# Designing a minibinder against a Rhodococcus pyridoxamine 5'-phosphate oxidase family protein

A surface that mixes aromatic rings and prolines with arginines asks a binder to cover nonpolar atoms while leaving charges paired or solvated. The site studied here, on a pyridoxamine 5'-phosphate oxidase family protein from Rhodococcus, posed that problem for a 77-residue helical minibinder.

Target sequence: MVKDNVRSLHSLLSCVETVMLTTIDDHYWLISRPMMLQIDTDLQSQGILHLFAPARSRAITHIAARAAVNVSFASLTRSVSLSGTADFTTDRATVERAWHDRLDPWFPHGAAQVALIEVTIDEARLWNSPDAVAETRWHVG

Starting binder: GLSPDEQLVAALKVLARPQLLEEVEKVYRKNPGASNAELEELVFDATQDFGLYMFSKEDIQSAIAEAKAEVARRAGQ

Predicted starting complex, target first:
């Protein structure tokens, strides 16, 4: 059951170039912005989604204060909503180890510009037309 | 040739340049005594949140020059 839902999530997300990351600001507003999605084996094995963001962005400031986040994508035929808990690191060795050349044009100031965000997925909801809505909840850990 | 990511970033930069100029003008008007180096840092910080982070240092320098010229043109009428 859980493995099948994770495989469905991985398949859907592998076709998506960008997602919306929603964070909570200091006035308790939900703030969303586009993010580059990084798919790796940690999603399938641990339910962890990796994102790259500018280290000086408000997204990082929000996560440092309030870890609850949502990651979403919506189209006419495929949609996903991932609720979870985020953490991040600006450790240069960690960011450089995760870095790949596709990020270069997106982050012209290099790896020092970015933080690596880890989202531990607590609940996933998937919509895939014409298929029925699927909802999966799991914990990492 | 350009990779798919390079092509997409180039296109997005064309579409987003008006927004970059708007942010630069805001920074410039709020900091009238700032040097170009100070403006570059302030603009860099202001562009990390609005989908503008793909603009290079050279793009920011160019936008600062353009915004200063526009402000001067309007003020010098």
């Amino acid at each position: 059951m859980v493995k099948d839902n994770v495989r469905s999530l991985h398949s859907l997300l592998s076709c998506v170039e960008t997602v919306m990351l929603t964070t909570i600001d200091d006035h308790y507003w939900l703030i969303s912005r586009p993010m580059m999605l990084q798919i790796d084996t940690d999603l399938q094995s641990q339910g962890i989604l990796h994102l790259f963001a500018p280290a000086r962005s408000r997204a990082i400031t929000h996560i440092a204060a309030r870890a609850a986040v949502n990651v979403s994508f919506a189209s006419l035929t495929r949609s996903v909503s991932l609720s979870g808990t985020a953490d991040f690191t600006t450790d240069r060795a960690t960011v450089e180890r995760a870095w790949h050349d596709r990020l270069d044009p997106w982050f012209p100031h290099g790896a020092a510009q970015v933080a690596l965000i880890e989202v531990t997925i607590d609940e996933a909801r998937l919509w895939n037309s014409p298929d029925a809505v699927a909802e999966t909840r799991w914990h990492v850990g | 040739g350009l990779s798919p990511d390079e092509q997409l970033v180039a296109a997005l930069k064309v579409l987003a340049r008006p927004q970059l100029l708007e942010e630069v003008e805001k920074v410039y008007r709020k900091n009238p005594g700032a040097s170009n180096a100070e403006l570059e840092e302030l603009v860099f910080d202001a562009t990390q949140d609005f989908g503008l982070y793909m603009f290079s240092k050279e793009d920011i320098q160019s936008a600062i020059a353009e915004a200063k010229a526009e402000v001067a043109r309007r003020a010098g009428q």

Structures and effects were computed, not measured, with each effect reflecting how a structure prediction model rated the interface. Every design was built on and compared with the template, the best design up to that point. Residues belong to the binder unless assigned to the target.

## The loop and the surface around target Trp106

The first design combined p.Asp5Met in helix 1, p.Asp49Glu in helix 2 and p.Tyr53Arg in the following loop, and ranked far lower than the template. Asp5 had formed a salt bridge with target Arg102, Asp49 had hydrogen-bonded to the backbone of target Arg58, and Tyr53 had lain against target Pro54, Trp106 and Phe107. No reliable pose emerged, and the three effects could not be separated.

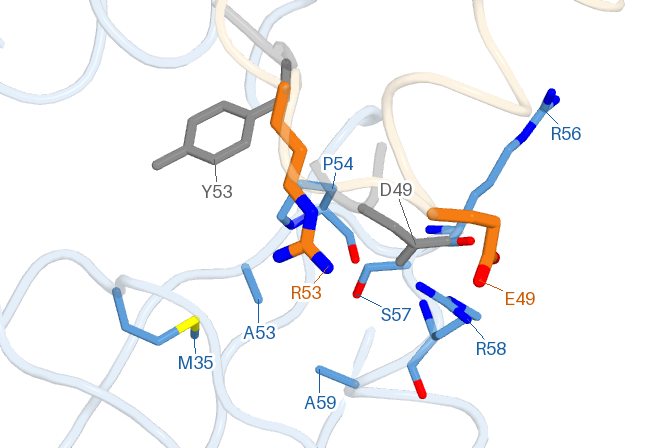
Mutations p.Tyr53Arg and p.Asp49Glu are overlaid on the earlier pose near target Pro54 and Arg58, with old side chains gray, new ones orange and target residues blue. Dashes in these pictures mark polar contacts in a single prediction; a bond that most other predictions lack is treated as absent in the text.

With p.Met54Tyr in the loop, computed binding went up, and this design became the template. Both side chains contacted target Trp106, but an aromatic ring may have matched the flat indole better than a flexible thioether did.

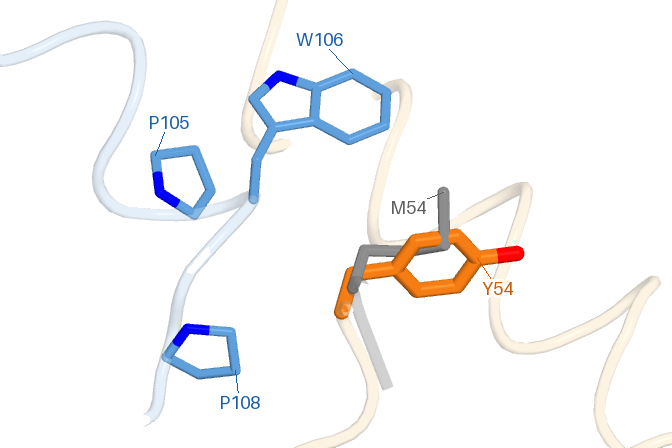
Mutation p.Met54Tyr is shown with target Pro105, Trp106 and Pro108.

Pairing p.Leu12Ile in helix 1 with p.Tyr53Trp was predicted to be severely damaging. Ile12 still reached target Trp106. Trp53 stayed against target Pro54 and Phe107 but exchanged packing against target Trp106 for a hydrogen bond to its backbone. Positions 48 and 53 both lost hydrogen bonds to target Gln113, which may have contributed.

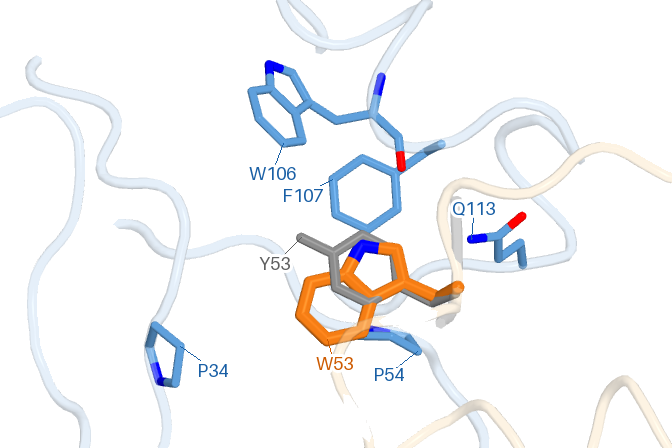
Mutation p.Tyr53Trp is shown among target Pro54, Trp106, Phe107 and Gln113.

In helix 1, p.Leu8Phe scored about level with the template and was not retained. The ring met target Trp106 as leucine had, with no evident benefit from its extra bulk.

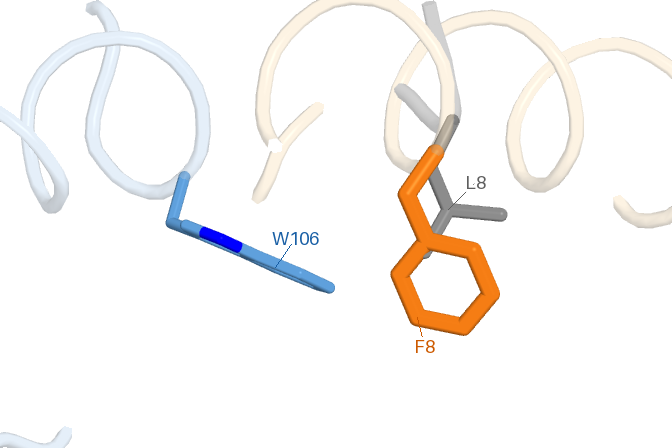
Mutation p.Leu8Phe appears beside target Trp106.

When p.Leu8Phe was joined by p.Phe44Asp in helix 2 and p.Ser56Thr in the loop, computed binding went down sharply. The binder could not be placed with confidence. Phe44 had rested against target Arg56 and His109, and Ser56 against target Pro108. Since p.Leu8Phe was tolerated alone, the other mutations were the likelier causes.

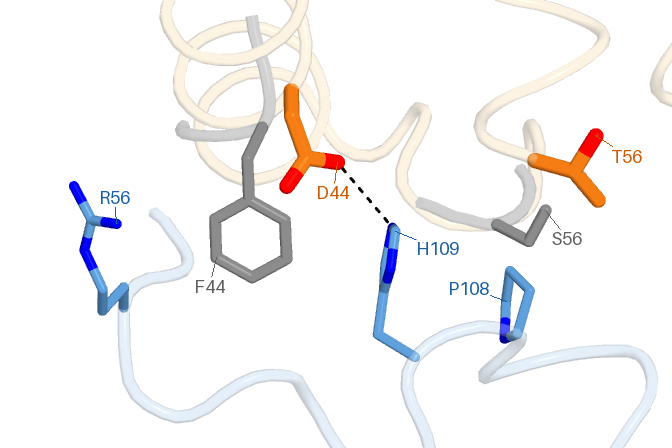
Mutations p.Phe44Asp and p.Ser56Thr appear with target Arg56, Pro108 and His109.

A design carrying p.Asp5Asn, p.Glu41Gln in helix 2 and p.Phe55Tyr in the loop ranked lower. Neutral Asn5 kept the hydrogen bond to target Trp106 but lost the packing there and the salt bridge to target Arg102, a plausible cost. Gln41 grazed target Arg56, whereas Glu41 had no stable contact in this template. Position 55 kept its backbone hydrogen bond to target His109, while positions 48 and 53 lost their bonds to target Gln113.

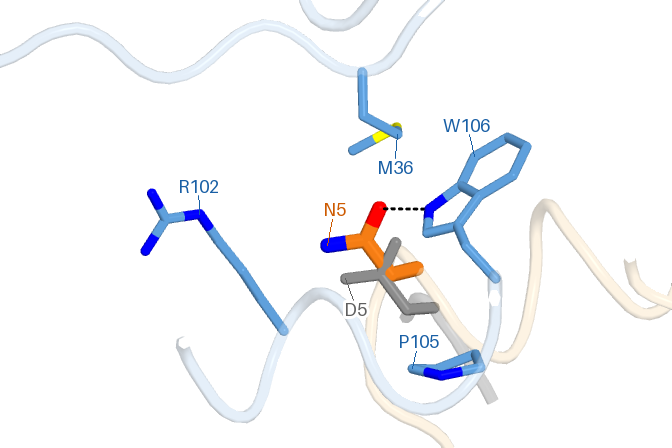
Mutation p.Asp5Asn is shown near target Arg102 and Trp106.

On its own, p.Ser56Ile scored far below the template. Serine had sat against target Pro108, and the mutant's pose was uncertain. A larger, beta-branched side chain may have fitted this loop position poorly, as the earlier threonine design also suggested.

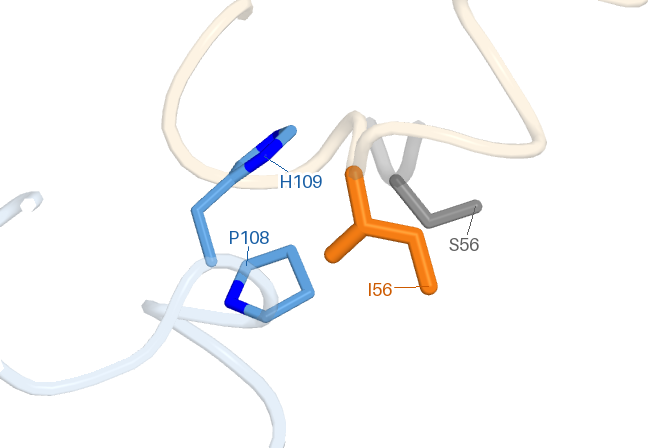
Mutation p.Ser56Ile is overlaid on the earlier pose near target Pro108 and His109.

## Helix 2, the loop and the target's arginines

Together, p.Phe44Met, p.Asp49Glu and the loop mutation p.Gly51Asp were predicted to be advantageous, and all were carried forward. Where glycine had made no lasting contact, Asp51 formed a salt bridge with target Arg33. Met44 kept target His109 but released target Arg56. Glu49 replaced the aspartate's contacts, including a salt bridge to target Arg58, with a hydrogen bond between its own backbone and that arginine's. Phe50 also gained contact with target Arg58, and Leu8 with target Glu17. These gains apparently outweighed the losses, which extended to some contacts of Asp5 and Gln48.

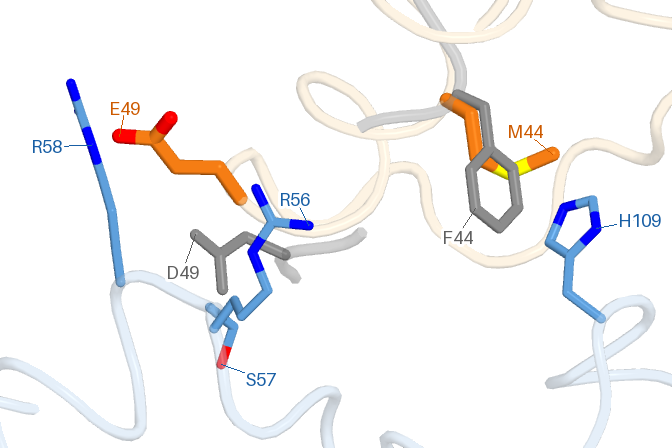
Mutations p.Asp49Glu and p.Phe44Met appear near target Arg56, Arg58 and His109, with the old binder overlaid on the new pose.

Computed binding went down with p.Gln48Thr in helix 2. Threonine kept the contact with target Pro54 and added one with target Arg56, but Tyr53 parted from target Trp106. The short, branched side chain may have shifted the neighbouring loop.

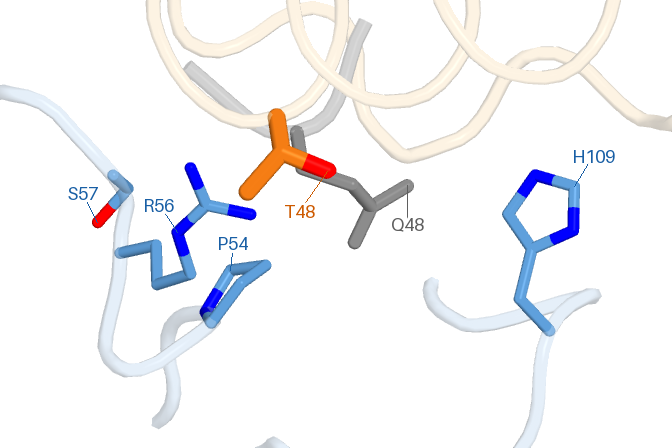
Mutation p.Gln48Thr is shown with target Pro54 and Arg56.

The reversions p.Met44Phe and p.Glu49Asp, combined with p.Tyr54Gln, ranked far lower. No dependable pose showed what became of the respective contacts with target His109, Arg58 and Trp106. Removing the ring at position 54 was one possible contributor.

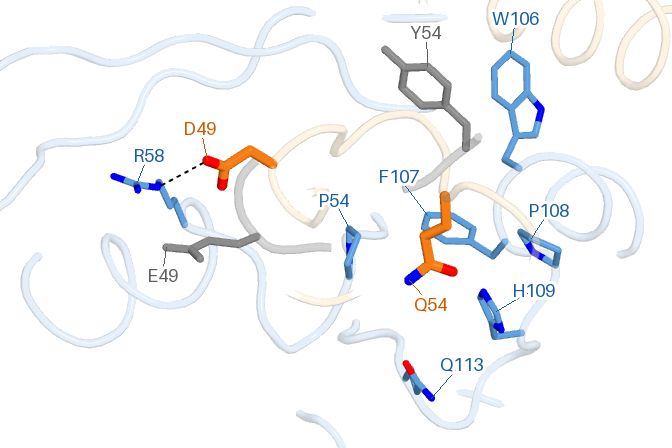
Mutations p.Tyr54Gln and p.Glu49Asp appear with target Arg58 and Trp106.

Tested alone, p.Glu49Asp scored below the template. Aspartate only brushed target Arg56 and Arg58, and the backbone hydrogen bond disappeared, as did packing of Phe50 against target Arg58 and Asp51 against target Arg33. Because charge was unchanged, the longer glutamate probably helped to position this segment.

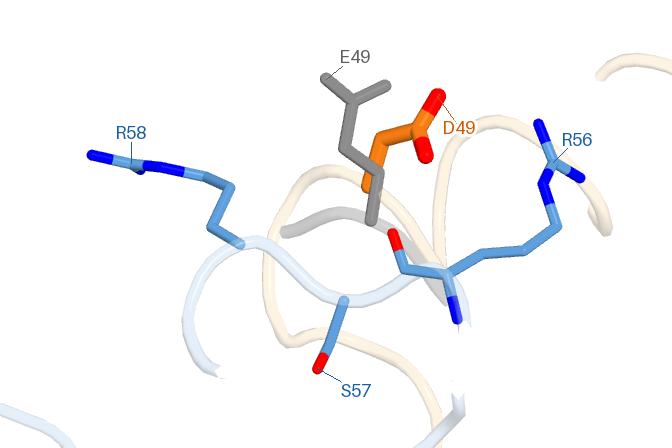
Mutation p.Glu49Asp is shown beside target Arg56, Ser57 and Arg58.

## Contacts around the target's prolines and His109

The helix 1 mutation p.Glu6Met was predicted to be tolerated, without gain, and the template stood. Either residue lay against target Pro105, suggesting that this contact did not require a charge.

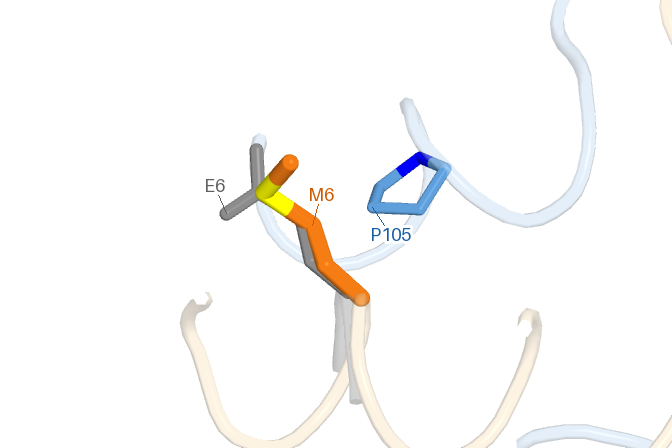
Mutation p.Glu6Met appears beside target Pro105.

In helix 3, p.Lys57Gln left computed binding essentially unchanged and was not kept. Both lysine and glutamine merely skimmed target His109, consistent with a peripheral position.

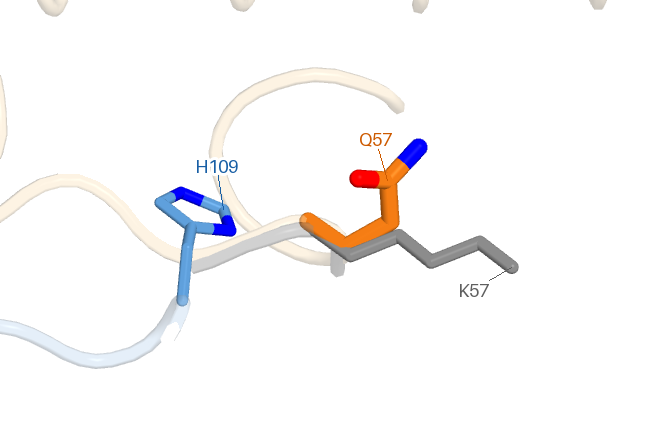
Mutation p.Lys57Gln appears near target His109.

The loop mutations p.Phe50Trp, p.Asp51Ala and p.Tyr53Leu were jointly predicted to be highly damaging. The original residues had engaged target Arg58, Arg33 and the patch around Phe107, respectively. Alanine could not form the salt bridge and leucine lacked a ring, but the pose was uncertain and neither explanation was isolated.

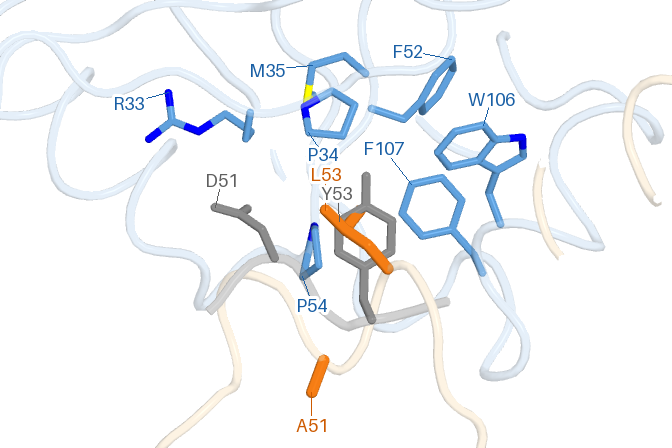
Mutations p.Tyr53Leu and p.Asp51Ala are shown with target Arg33, Pro54 and Phe107.

Computed binding went down steeply with p.Leu8Ile, p.Gln48Arg and p.Tyr54His. In the template, Leu8 had touched target Glu17 and Thr18, Gln48 target Pro54, and Tyr54 target Trp106. A new positive charge near the target's arginines may have been unfavourable, although no trustworthy pose supported that inference.

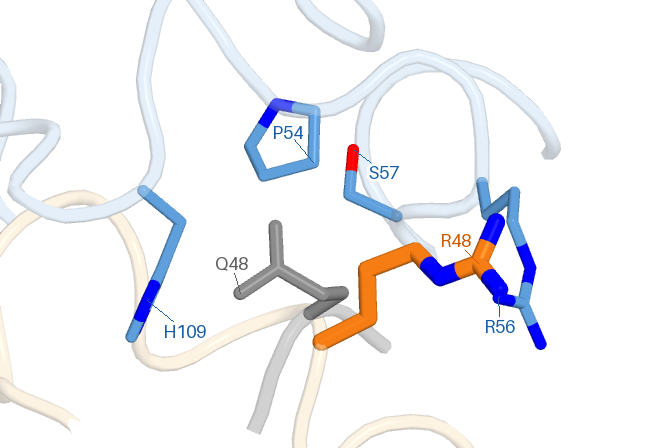
Mutation p.Gln48Arg is overlaid on the earlier pose near target Pro54 and Arg56.

## Helix 1 and the loop

The combination of p.Leu12Ile and p.Lys57Gln ranked far lower. Leucine had spanned target Pro34 and Trp106, whereas isoleucine reached only the latter. Position 57 remained marginal and its mutation had been tolerated alone, which pointed to altered branching at position 12.

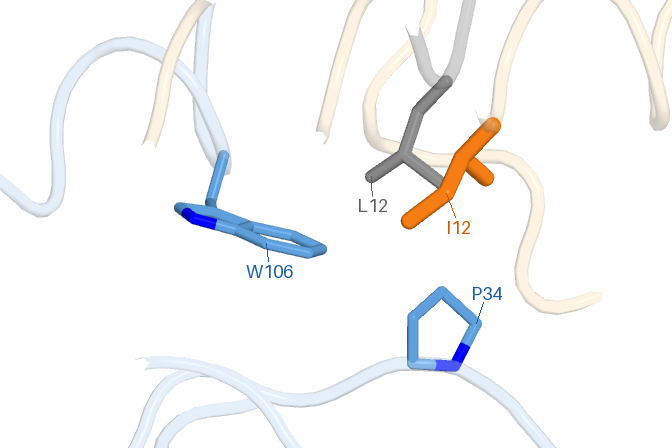
Mutation p.Leu12Ile is shown with target Pro34 and Trp106.

With p.Leu8Ala and p.Ala11Glu in helix 1, the design scored above the template and replaced it. Ala8 kept contact with target Glu17 but not Thr18, and Pro4 newly reached that glutamate, perhaps because alanine allowed a closer approach. Position 11 had no persistent target contact before or after, so the contacts did not reveal its contribution.

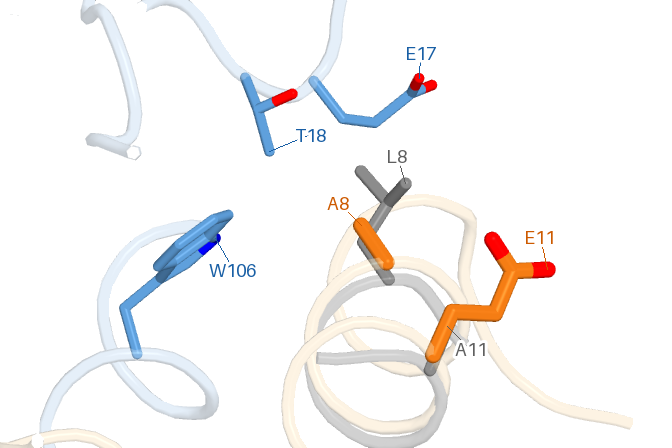
Mutations p.Leu8Ala and p.Ala11Glu appear with target Glu17, Thr18 and Trp106.

Combining p.Pro4Ala in helix 1 with p.Phe55Leu was predicted to be damaging. Position 4 still met target Glu17, and the backbone at 55 still bonded to target His109, leaving the decline unexplained by contacts.

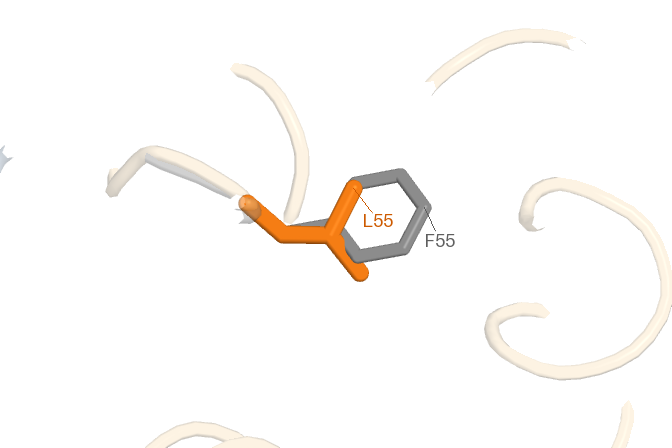
Mutation p.Phe55Leu is shown with no target residue near enough to draw.

A design with p.Gln48Asp, p.Asp51Asn and p.Phe55Met scored far below the template. Positions 48 and 55 kept their contacts, while neutral Asn51 touched target Arg33 without a salt bridge. Pro4 lost target Glu17, Leu12 lost target Pro34, and Glu49 lost its backbone bond to target Arg58, suggesting a wider loosening that could not be assigned to one mutation.

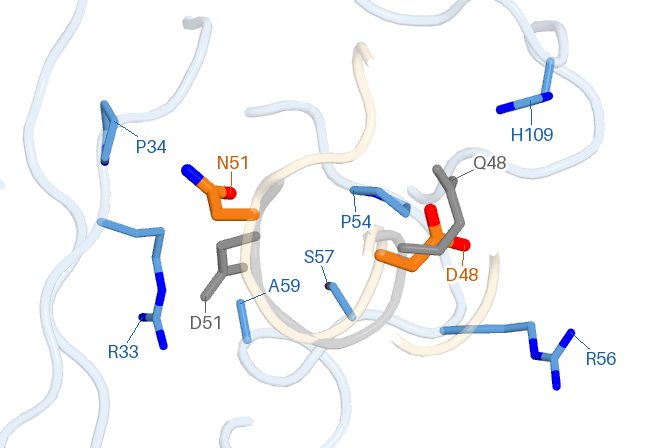
Mutations p.Gln48Asp and p.Asp51Asn appear with target Arg33, Pro54 and Arg56.

## The whole interface

The best design carried p.Leu8Ala, p.Ala11Glu, p.Phe44Met, p.Asp49Glu, p.Gly51Asp and p.Met54Tyr. It ranked far higher than the starting binder, and its interface was predicted with confidence.

Final binder: GLSPDEQAVAELKVLARPQLLEEVEKVYRKNPGASNAELEELVMDATQEFDLYYFSKEDIQSAIAEAKAEVARRAGQ

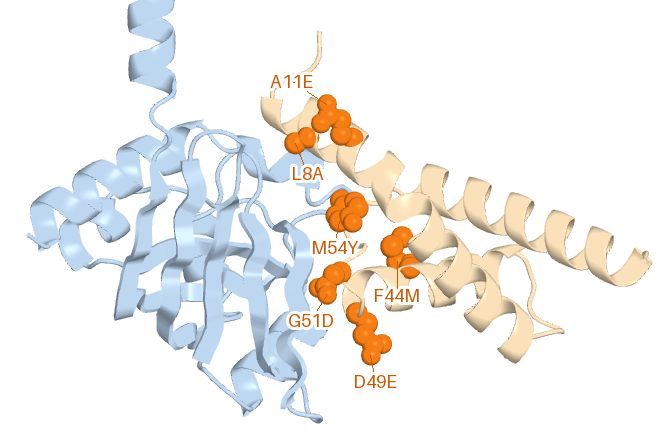
The final complex is shown with the target pale blue, the binder pale orange and side chains that differ from the start as orange spheres.

The predictions favoured nonpolar coverage of target Trp106 by Val9, Leu12 and an aromatic Tyr54, with Tyr53 against target Pro54 and Phe107. Around this patch, acidic Asp5, Asp45 and Asp51 paired with target Arg102, Arg56 and Arg33, respectively, although Val9 and Asp45 were never varied and the other two aspartates changed only in combinations. Glu49 and Phe55 supplied backbone hydrogen bonds. Glutamate was preferred to aspartate at 49 and glutamine to threonine at 48, while Met44 and a small Ala8 were favoured only as parts of larger changes.

Positions 6 and 57 tolerated the neutral replacements tried. The predictions argued against isoleucine at 12 and beta-branching at 56 and, less directly, against removing the charges at 5 and 51 or replacing Tyr53 or Phe55.